Interviewer: The starting design is a 93-residue minibinder: SAEEEALARSPENRRNKTYLRIAREFLEQVIREGRGRDARENMRRVIRVIRNFERTRNARAVAQVARDAERYFDRLGLGDEFRRRVRRSPLLQ

Its target is the phosphocarrier protein HPr from Sporomusaceae: MIVEGILQNSSGFHIRPAQLFVEKANQFKASVTVRAGTGAAADGKSILGLMTLGLEFGARVVIETSGEDETAAAQSLLALMNSKFGEE

Modelled complex:
């Protein structure tokens, strides 16, 4: 399953948003890949991977999920991003 | 919170930050030796990220990054060397 979103929180994928994303992703059995608009990709269950993508406010993010619960995983992760990770 | 501050001061968090310091220093050495040139830009980004976690008060995030570090080195083909470096470190005794 592939969904796209835009990082709308001012800190982008810094420490706390990355932690929240990984915690959510780990609730699902599906594999999770996060792709930057540059083409670089990281494991969506890795804080190091996510933060090294260099994704900031306004960046386009592709979330690709694969597995038994891939649809629920993709929808939950996109919703988390759209909620700005609880940031204002 | 009081719980988060207690974790930040814990021996466990100190060990995790020492583990991250070892990981960062190993990456710096790999770059100095000219190894992994096709991953050099990524390794530099990881070094900067690790430095942030060495300074943060967020002990839970530090622990998560520490657990991630071994997998990162495995992807670089450096996992065995990293594990040996950790095992031999007097800082983690």
């Amino acid at each position: 399953m592939i969904v796209e979103g835009i990082l709308q929180n001012s800190s982008g994928f810094h420490i706390r948003p990355a932690q929240l994303f990984v915690e959510k992703a780990n609730q699902f059995k599906a594999s999770v890949t996060v792709r930057a608009g540059t083409g670089a990709a990281a494991d969506g269950k890795s804080i190091l991977g996510l933060m090294t993508l260099g994704l900031e406010f306004g960046a386009r993010v592709v979330i690709e999920t694969s597995g038994e619960d891939e649809t629920a995983a993709a929808q939950s992760l996109l919703a988390l991003m759209n909620s700005k990770f609880g940031e204002e | 919170s009081a719980e988060e501050e207690a974790l930040a001061r814990s021996p466990e968090n100190r060990r995790n930050k020492t583990y991250l310091r070892i990981a960062r220093e190993f990456l710096e050495q790999v770059i100095r030796e000219g190894r992994g040139r096709d991953a050099r830009e990524n390794m530099r980004r990881v070094i900067r990220v690790i430095r942030n976690f060495e300074r943060t008060r967020n002990a839970r995030a530090v622990a998560q990054v520490a657990r991630d570090a071994e997998r990162y080195f495995d992807r670089l083909g450096l996992g065995d060397e990293f594990r040996r470096r950790v095992r031999r470190s007097p800082l983690l005794q």

How does the binder sit?

Designer: Every structure and outcome here is computed, with no binding measurements behind it. The binder's third and fourth helices face HPr, with Val49, Phe53, Gln64 and Val65 covering a hydrophobic patch of target Ile15, Ile47, Leu48 and Met51. Binder Asn58 hydrogen-bonds to target Gln19, and binder Asp68 to the backbone of target Ile47 and Leu48.

Interviewer: Binder Gln64, in helix 4, rests against target Ile47. Is Gln64→Asp predicted to be an improvement?

Designer: No, roughly equal. Aspartate hardly reaches Ile47, which also loses contact with binder Phe53 and Val65, while binder Arg75 meets target Asp43. These shifts may offset each other. The starting design remains the template, the best design so far, on which each variant is built.

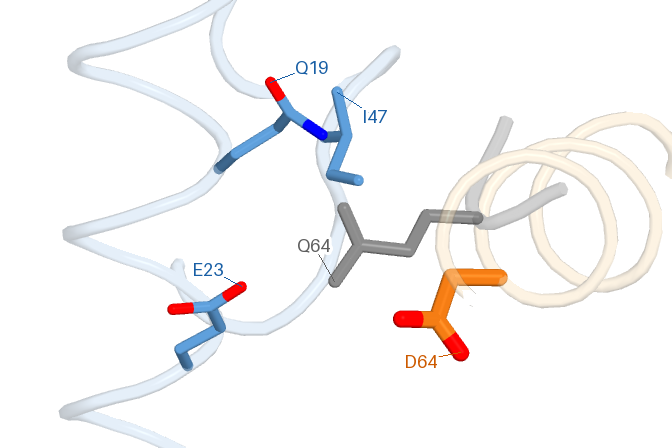
Gln64→Asp near target Gln19, Glu23 and Ile47, with the old side chain gray, the new one orange and target residues blue. In every panel, a dashed line is a polar contact in that particular model; the text counts only contacts that most of the models share.

Interviewer: Binder Asn52, in helix 3, only grazes target His14 and Ile15. Does Asn52→Ile tighten or loosen the modelled complex?

Designer: It tightens it greatly, and this becomes the template. Isoleucine packs against Ile15, probably burying hydrophobic surface that the polar amide covers poorly.

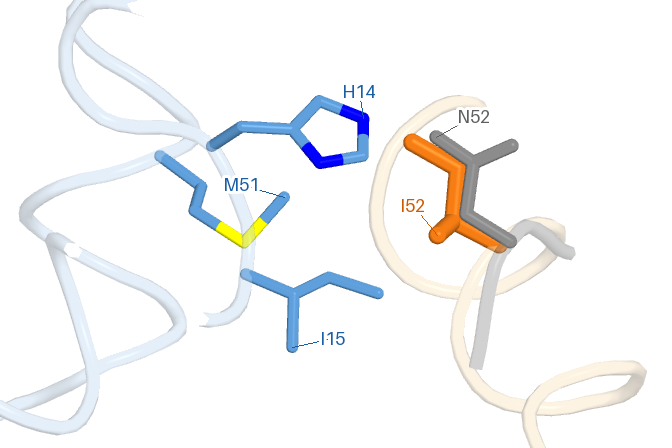
Asn52→Ile with target His14, Ile15 and Met51.

Interviewer: Besides its backbone hydrogen bonds, binder Asp68 in helix 4 touches target Ser46 and Leu48. Would Asp68→Leu leave binding unaffected?

Designer: No, predicted binding drops sharply, and the binder has no reliable placement. Leucine is similar in shape, but its side chain cannot accept hydrogen bonds, which likely leaves those backbone groups without a partner.

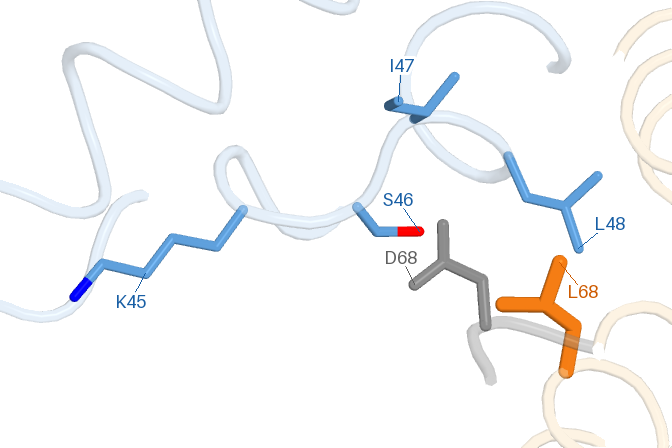
Asp68→Leu, laid onto the earlier design's pose, with target Lys45, Ser46, Ile47 and Leu48.

Interviewer: Binder Val49, in helix 3, sits against target Leu48 and Met51. With Val49→Ile, would binding get stronger?

Designer: No, it is predicted to weaken greatly. Isoleucine keeps both contacts and adds target Thr52, while Leu48 trades binder Val65 for Tyr72. One extra carbon may be enough to disturb an already snug fit.

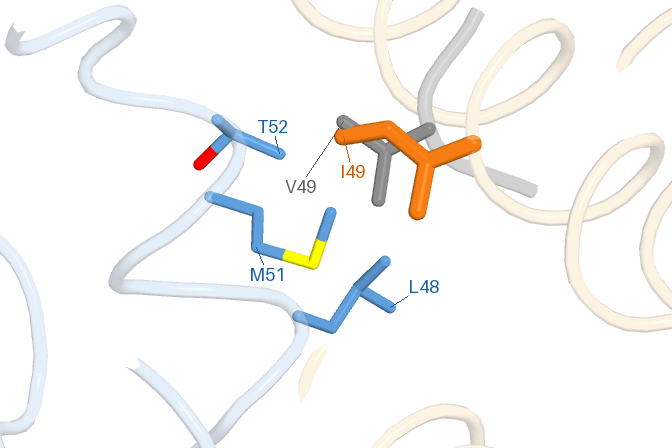
Val49→Ile with target Leu48, Met51 and Thr52.

Interviewer: One turn away, binder Val46 contacts target Leu48 and Thr52. What's Val46→Phe likely to do?

Designer: Diminish predicted binding, by a lot. The ring keeps both contacts and binder Arg45 reaches target Gly54, but binder Asp68 loses its hydrogen bond to the Leu48 backbone. The added bulk plausibly nudges the binder out of position.

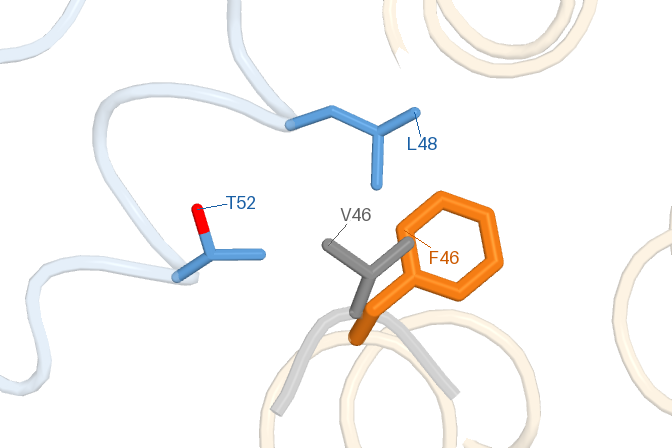
Val46→Phe with target Leu48 and Thr52.

Interviewer: In helix 3, binder Arg45 brushes target Thr52, and binder Phe53 covers target Ile15, Ile47 and Met51. Summarise the consequence of Arg45→Glu + Phe53→Asp.

Designer: Greatly reduced binding in the prediction, with no dependable pose. Putting a charge on that hydrophobic patch is probably costly, but the charge reversal at 45 could contribute too.

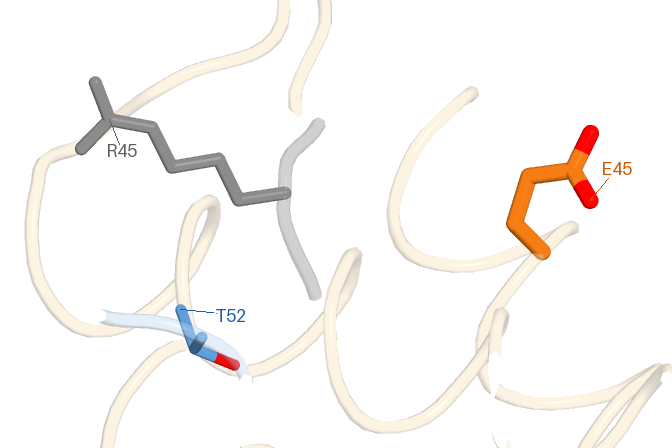
Arg45→Glu, laid onto the earlier design's pose, with target Thr52.

Interviewer: Back to binder Asp68, which holds the backbone of target Ile47 and Leu48. Is Asp68→Glu predicted to improve on the template?

Designer: Yes, and it joins Ile52 in the template. Glutamate keeps the packing and backbone bonds and adds a hydrogen bond to target Ser46. Binder Ile52 now reaches target Met51, and binder Thr56 and Asn58 meet target Ile15, though binder Val46 leaves target Thr52. The longer arm seems to preserve the carboxylate's role while letting the binder settle better.

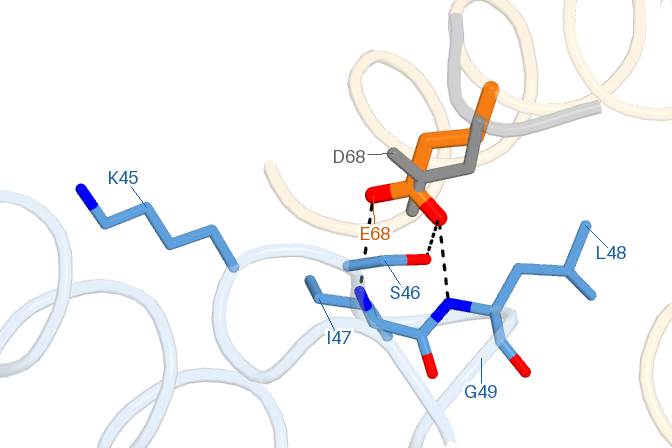
Asp68→Glu with target Lys45, Ser46, Ile47, Leu48 and Gly49.

Interviewer: In this template, binder Ala61 in helix 4 only skims target Ile15, Gln19 and Ile47. Does Ala61→Val tighten or loosen the modelled complex?

Designer: It loosens it considerably, so the template keeps alanine. Valine meets Gln19, but the contacts just gained by binder Ile52, Thr56 and Asn58 disappear. In these surroundings, the branched side chain may act as a wedge.

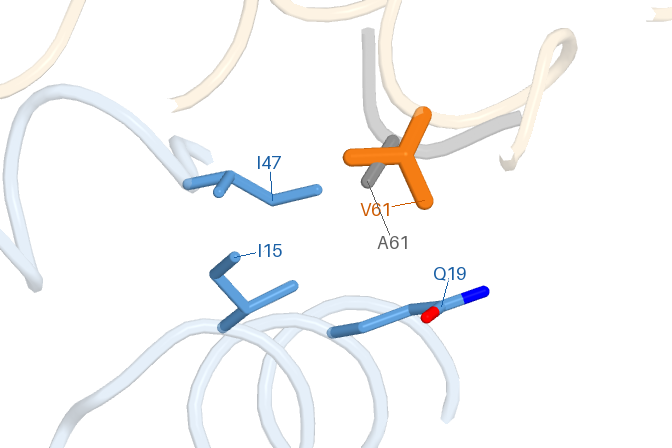
Ala61→Val with target Ile15, Gln19 and Ile47.

Interviewer: Binder Asn42, in helix 3, scarcely reaches target Thr52. Would Asn42→Gln leave binding unaffected?

Designer: Yes, essentially, by prediction. The longer amide makes the same glancing contact, apparently adding nothing, and the template stands.

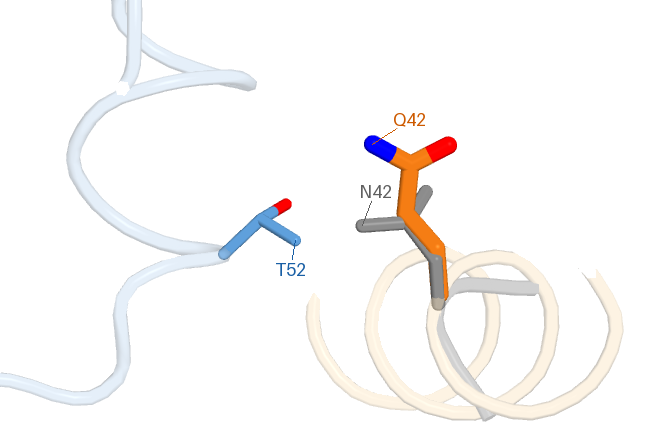
Asn42→Gln with target Thr52.

Interviewer: Binder Arg45 now lies against target Thr52. With Arg45→Ser, would binding get stronger?

Designer: No, it is expected to weaken severely, and the binder's placement becomes uncertain. Serine may be too short to cover Thr52, or the positive charge may matter. One contact hardly explains so large an effect.

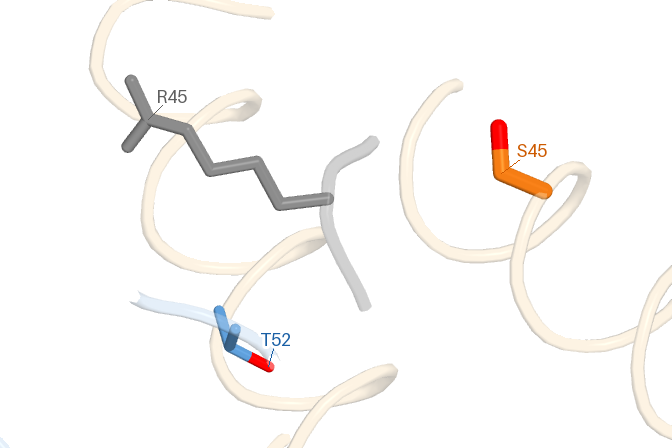
Arg45→Ser, laid onto the earlier design's pose, with target Thr52.

Interviewer: Binder Arg71, in helix 4, has no consistent contact with HPr. What's Arg71→Glu likely to do?

Designer: Likely nothing to predicted binding, so it isn't kept. Glutamate finds no lasting partner either, which suggests that charge matters little here.

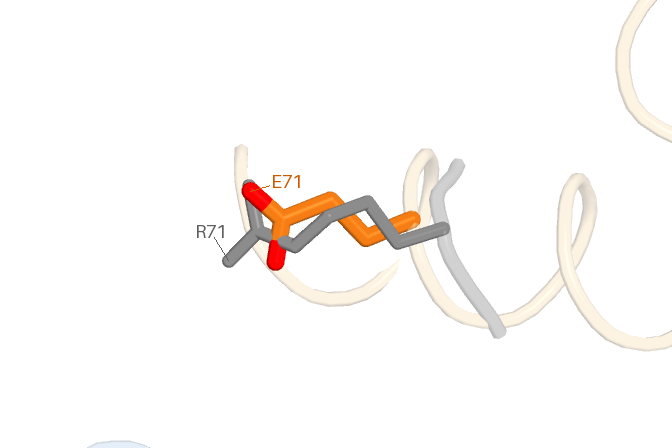
Arg71→Glu, with no target residue close enough to draw.

Interviewer: Binder Ala2, in helix 1, also lacks a steady contact. What is the consequence of Ala2→Pro?

Designer: Unaltered binding in the model, and the same template. Proline stays off the target, and so near the chain's start it probably disturbs little.

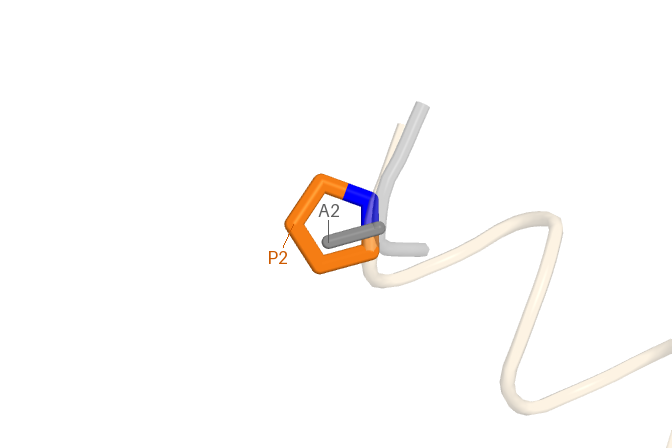
Ala2→Pro, with no target residue near enough to show.

Interviewer: Binder Glu41, in helix 3, doesn't steadily engage HPr. Is Glu41→Pro a predicted improvement?

Designer: No, roughly equal, and it isn't carried forward. Proline gains no contact. It often disrupts helices, but seems tolerated at this spot.

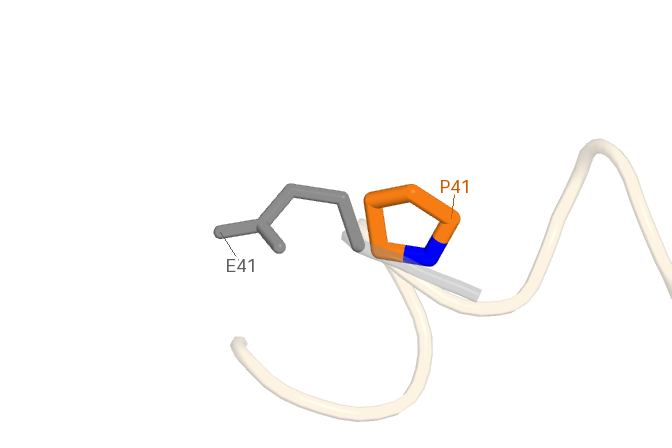
Glu41→Pro, with no target residue within drawing range.

Interviewer: Take binder Asn42 again, with its light touch on target Thr52. Does Asn42→His tighten or loosen the complex?

Designer: Neither; modelled binding is about the same, and asparagine stays. The ring does settle against Thr52, but an extra contact at this edge appears to be worth little.

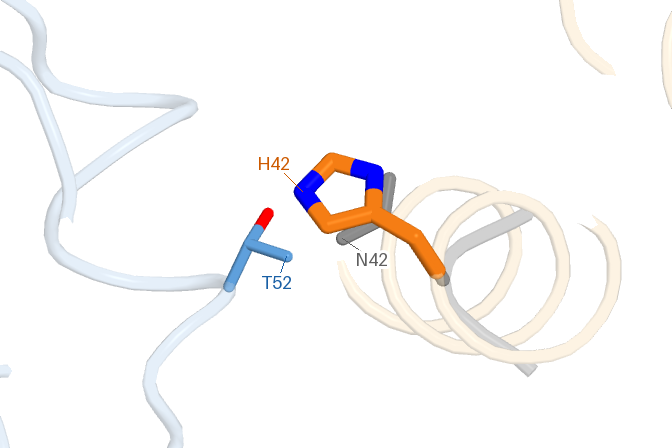
Asn42→His with target Thr52.

Interviewer: Binder Glu68 hydrogen-bonds to target Ser46 and the backbone of Ile47 and Leu48. Would Glu68→Thr leave binding unaffected?

Designer: No, predicted binding falls steeply. Threonine still touches Ser46, but loses all those hydrogen bonds and the packing on Leu48. A short, neutral hydroxyl side chain apparently cannot stand in for a carboxylate.

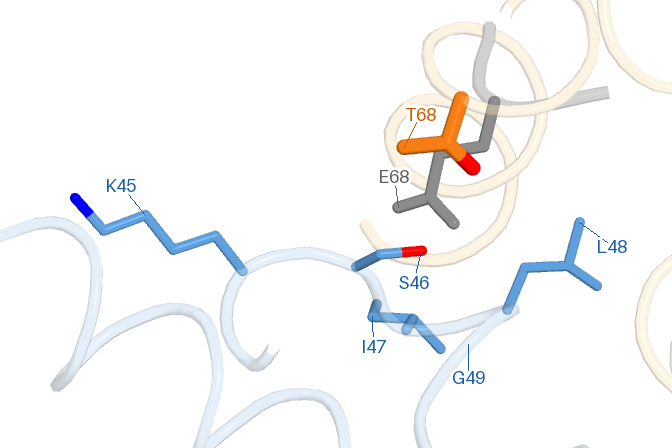
Glu68→Thr with target Lys45, Ser46, Ile47, Leu48 and Gly49.

Interviewer: Binder Phe53 covers target Ile15, Ile47 and Met51, while binder Ala61 skims target Ile15, Gln19 and Ile47. With Phe53→Ile + Ala61→Val, would binding get stronger?

Designer: Yes, it is predicted to, and the pair enters the template. Ile53 keeps Ile15 and Met51 but gives up Ile47, while Val61 packs against all three of its target neighbours. Binder Ile52 loses Met51, and binder Asn58 loses Ile15. Since Val61 alone does badly, the smaller residue at 53 plausibly makes room for it. No variant shows what Ile53 does by itself.

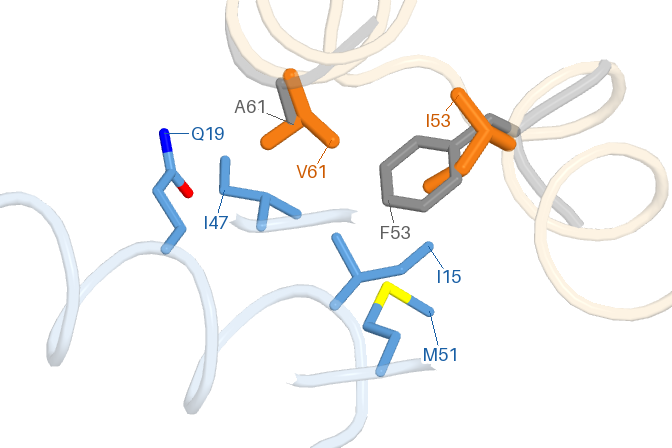
Phe53→Ile + Ala61→Val with target Ile15, Gln19, Ile47 and Met51.

Interviewer: Binder Ile52 rests on target Ile15, and binder Val65, in helix 4, on target Ile47 and Leu48. Summarise the consequence of Ile52→His + Val65→Phe.

Designer: Much reduced binding in the model, so neither is kept. Histidine still touches Ile15, and phenylalanine adds target Met51. Target Leu48 gains binder Tyr72 but loses binder Val46 and Val49, and binder Thr56 leaves Ile15. Crowding at 65, greater polarity at 52, or both could be responsible.

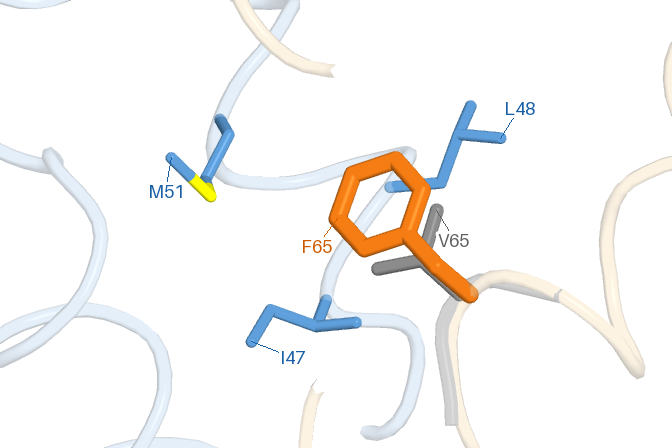
Val65→Phe with target Ile47, Leu48 and Met51.

Interviewer: Which design comes out best overall?

Designer: The one carrying Asn52→Ile + Phe53→Ile + Ala61→Val + Asp68→Glu, which is predicted to bind far better than the start and has a confidently modelled interface. Its sequence is: SAEEEALARSPENRRNKTYLRIAREFLEQVIREGRGRDARENMRRVIRVIRIIERTRNARVVAQVAREAERYFDRLGLGDEFRRRVRRSPLLQ

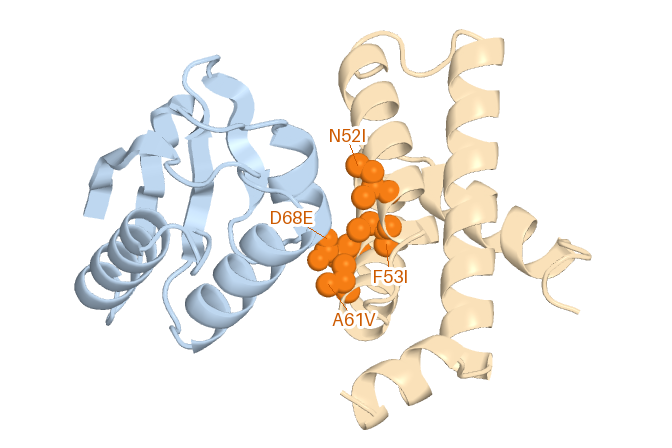
The whole final complex, with the target pale blue, the binder pale orange and side chains that differ from the start as orange spheres.

Interviewer: What does this target want from a binder?

Designer: The predictions favor a carboxylate at binder position 68, preferably glutamate, to hydrogen-bond with target Ser46 and the backbone of Ile47 and Leu48. Over target Ile15, Ile47, Leu48 and Met51, they favor closely fitted aliphatic side chains: valines at binder positions 46, 49 and 65, isoleucine at 52, and Ile53 paired with Val61. Around these, binder Arg45 covers target Thr52, binder Asn58 hydrogen-bonds to target Gln19, and binder Thr56 and Gln64 extend the packing.

They disfavor leucine or threonine at 68, serine at 45, extra bulk at 46 or 49, and Val61 alongside Phe53. A charge at 53 and a ring at 65 are suspect, though each appears only with another change. The changes at 2, 41, 42, 64 and 71 make little difference. A larger side chain can add a contact while displacing its neighbours, so the fit of the whole patch is the better guide.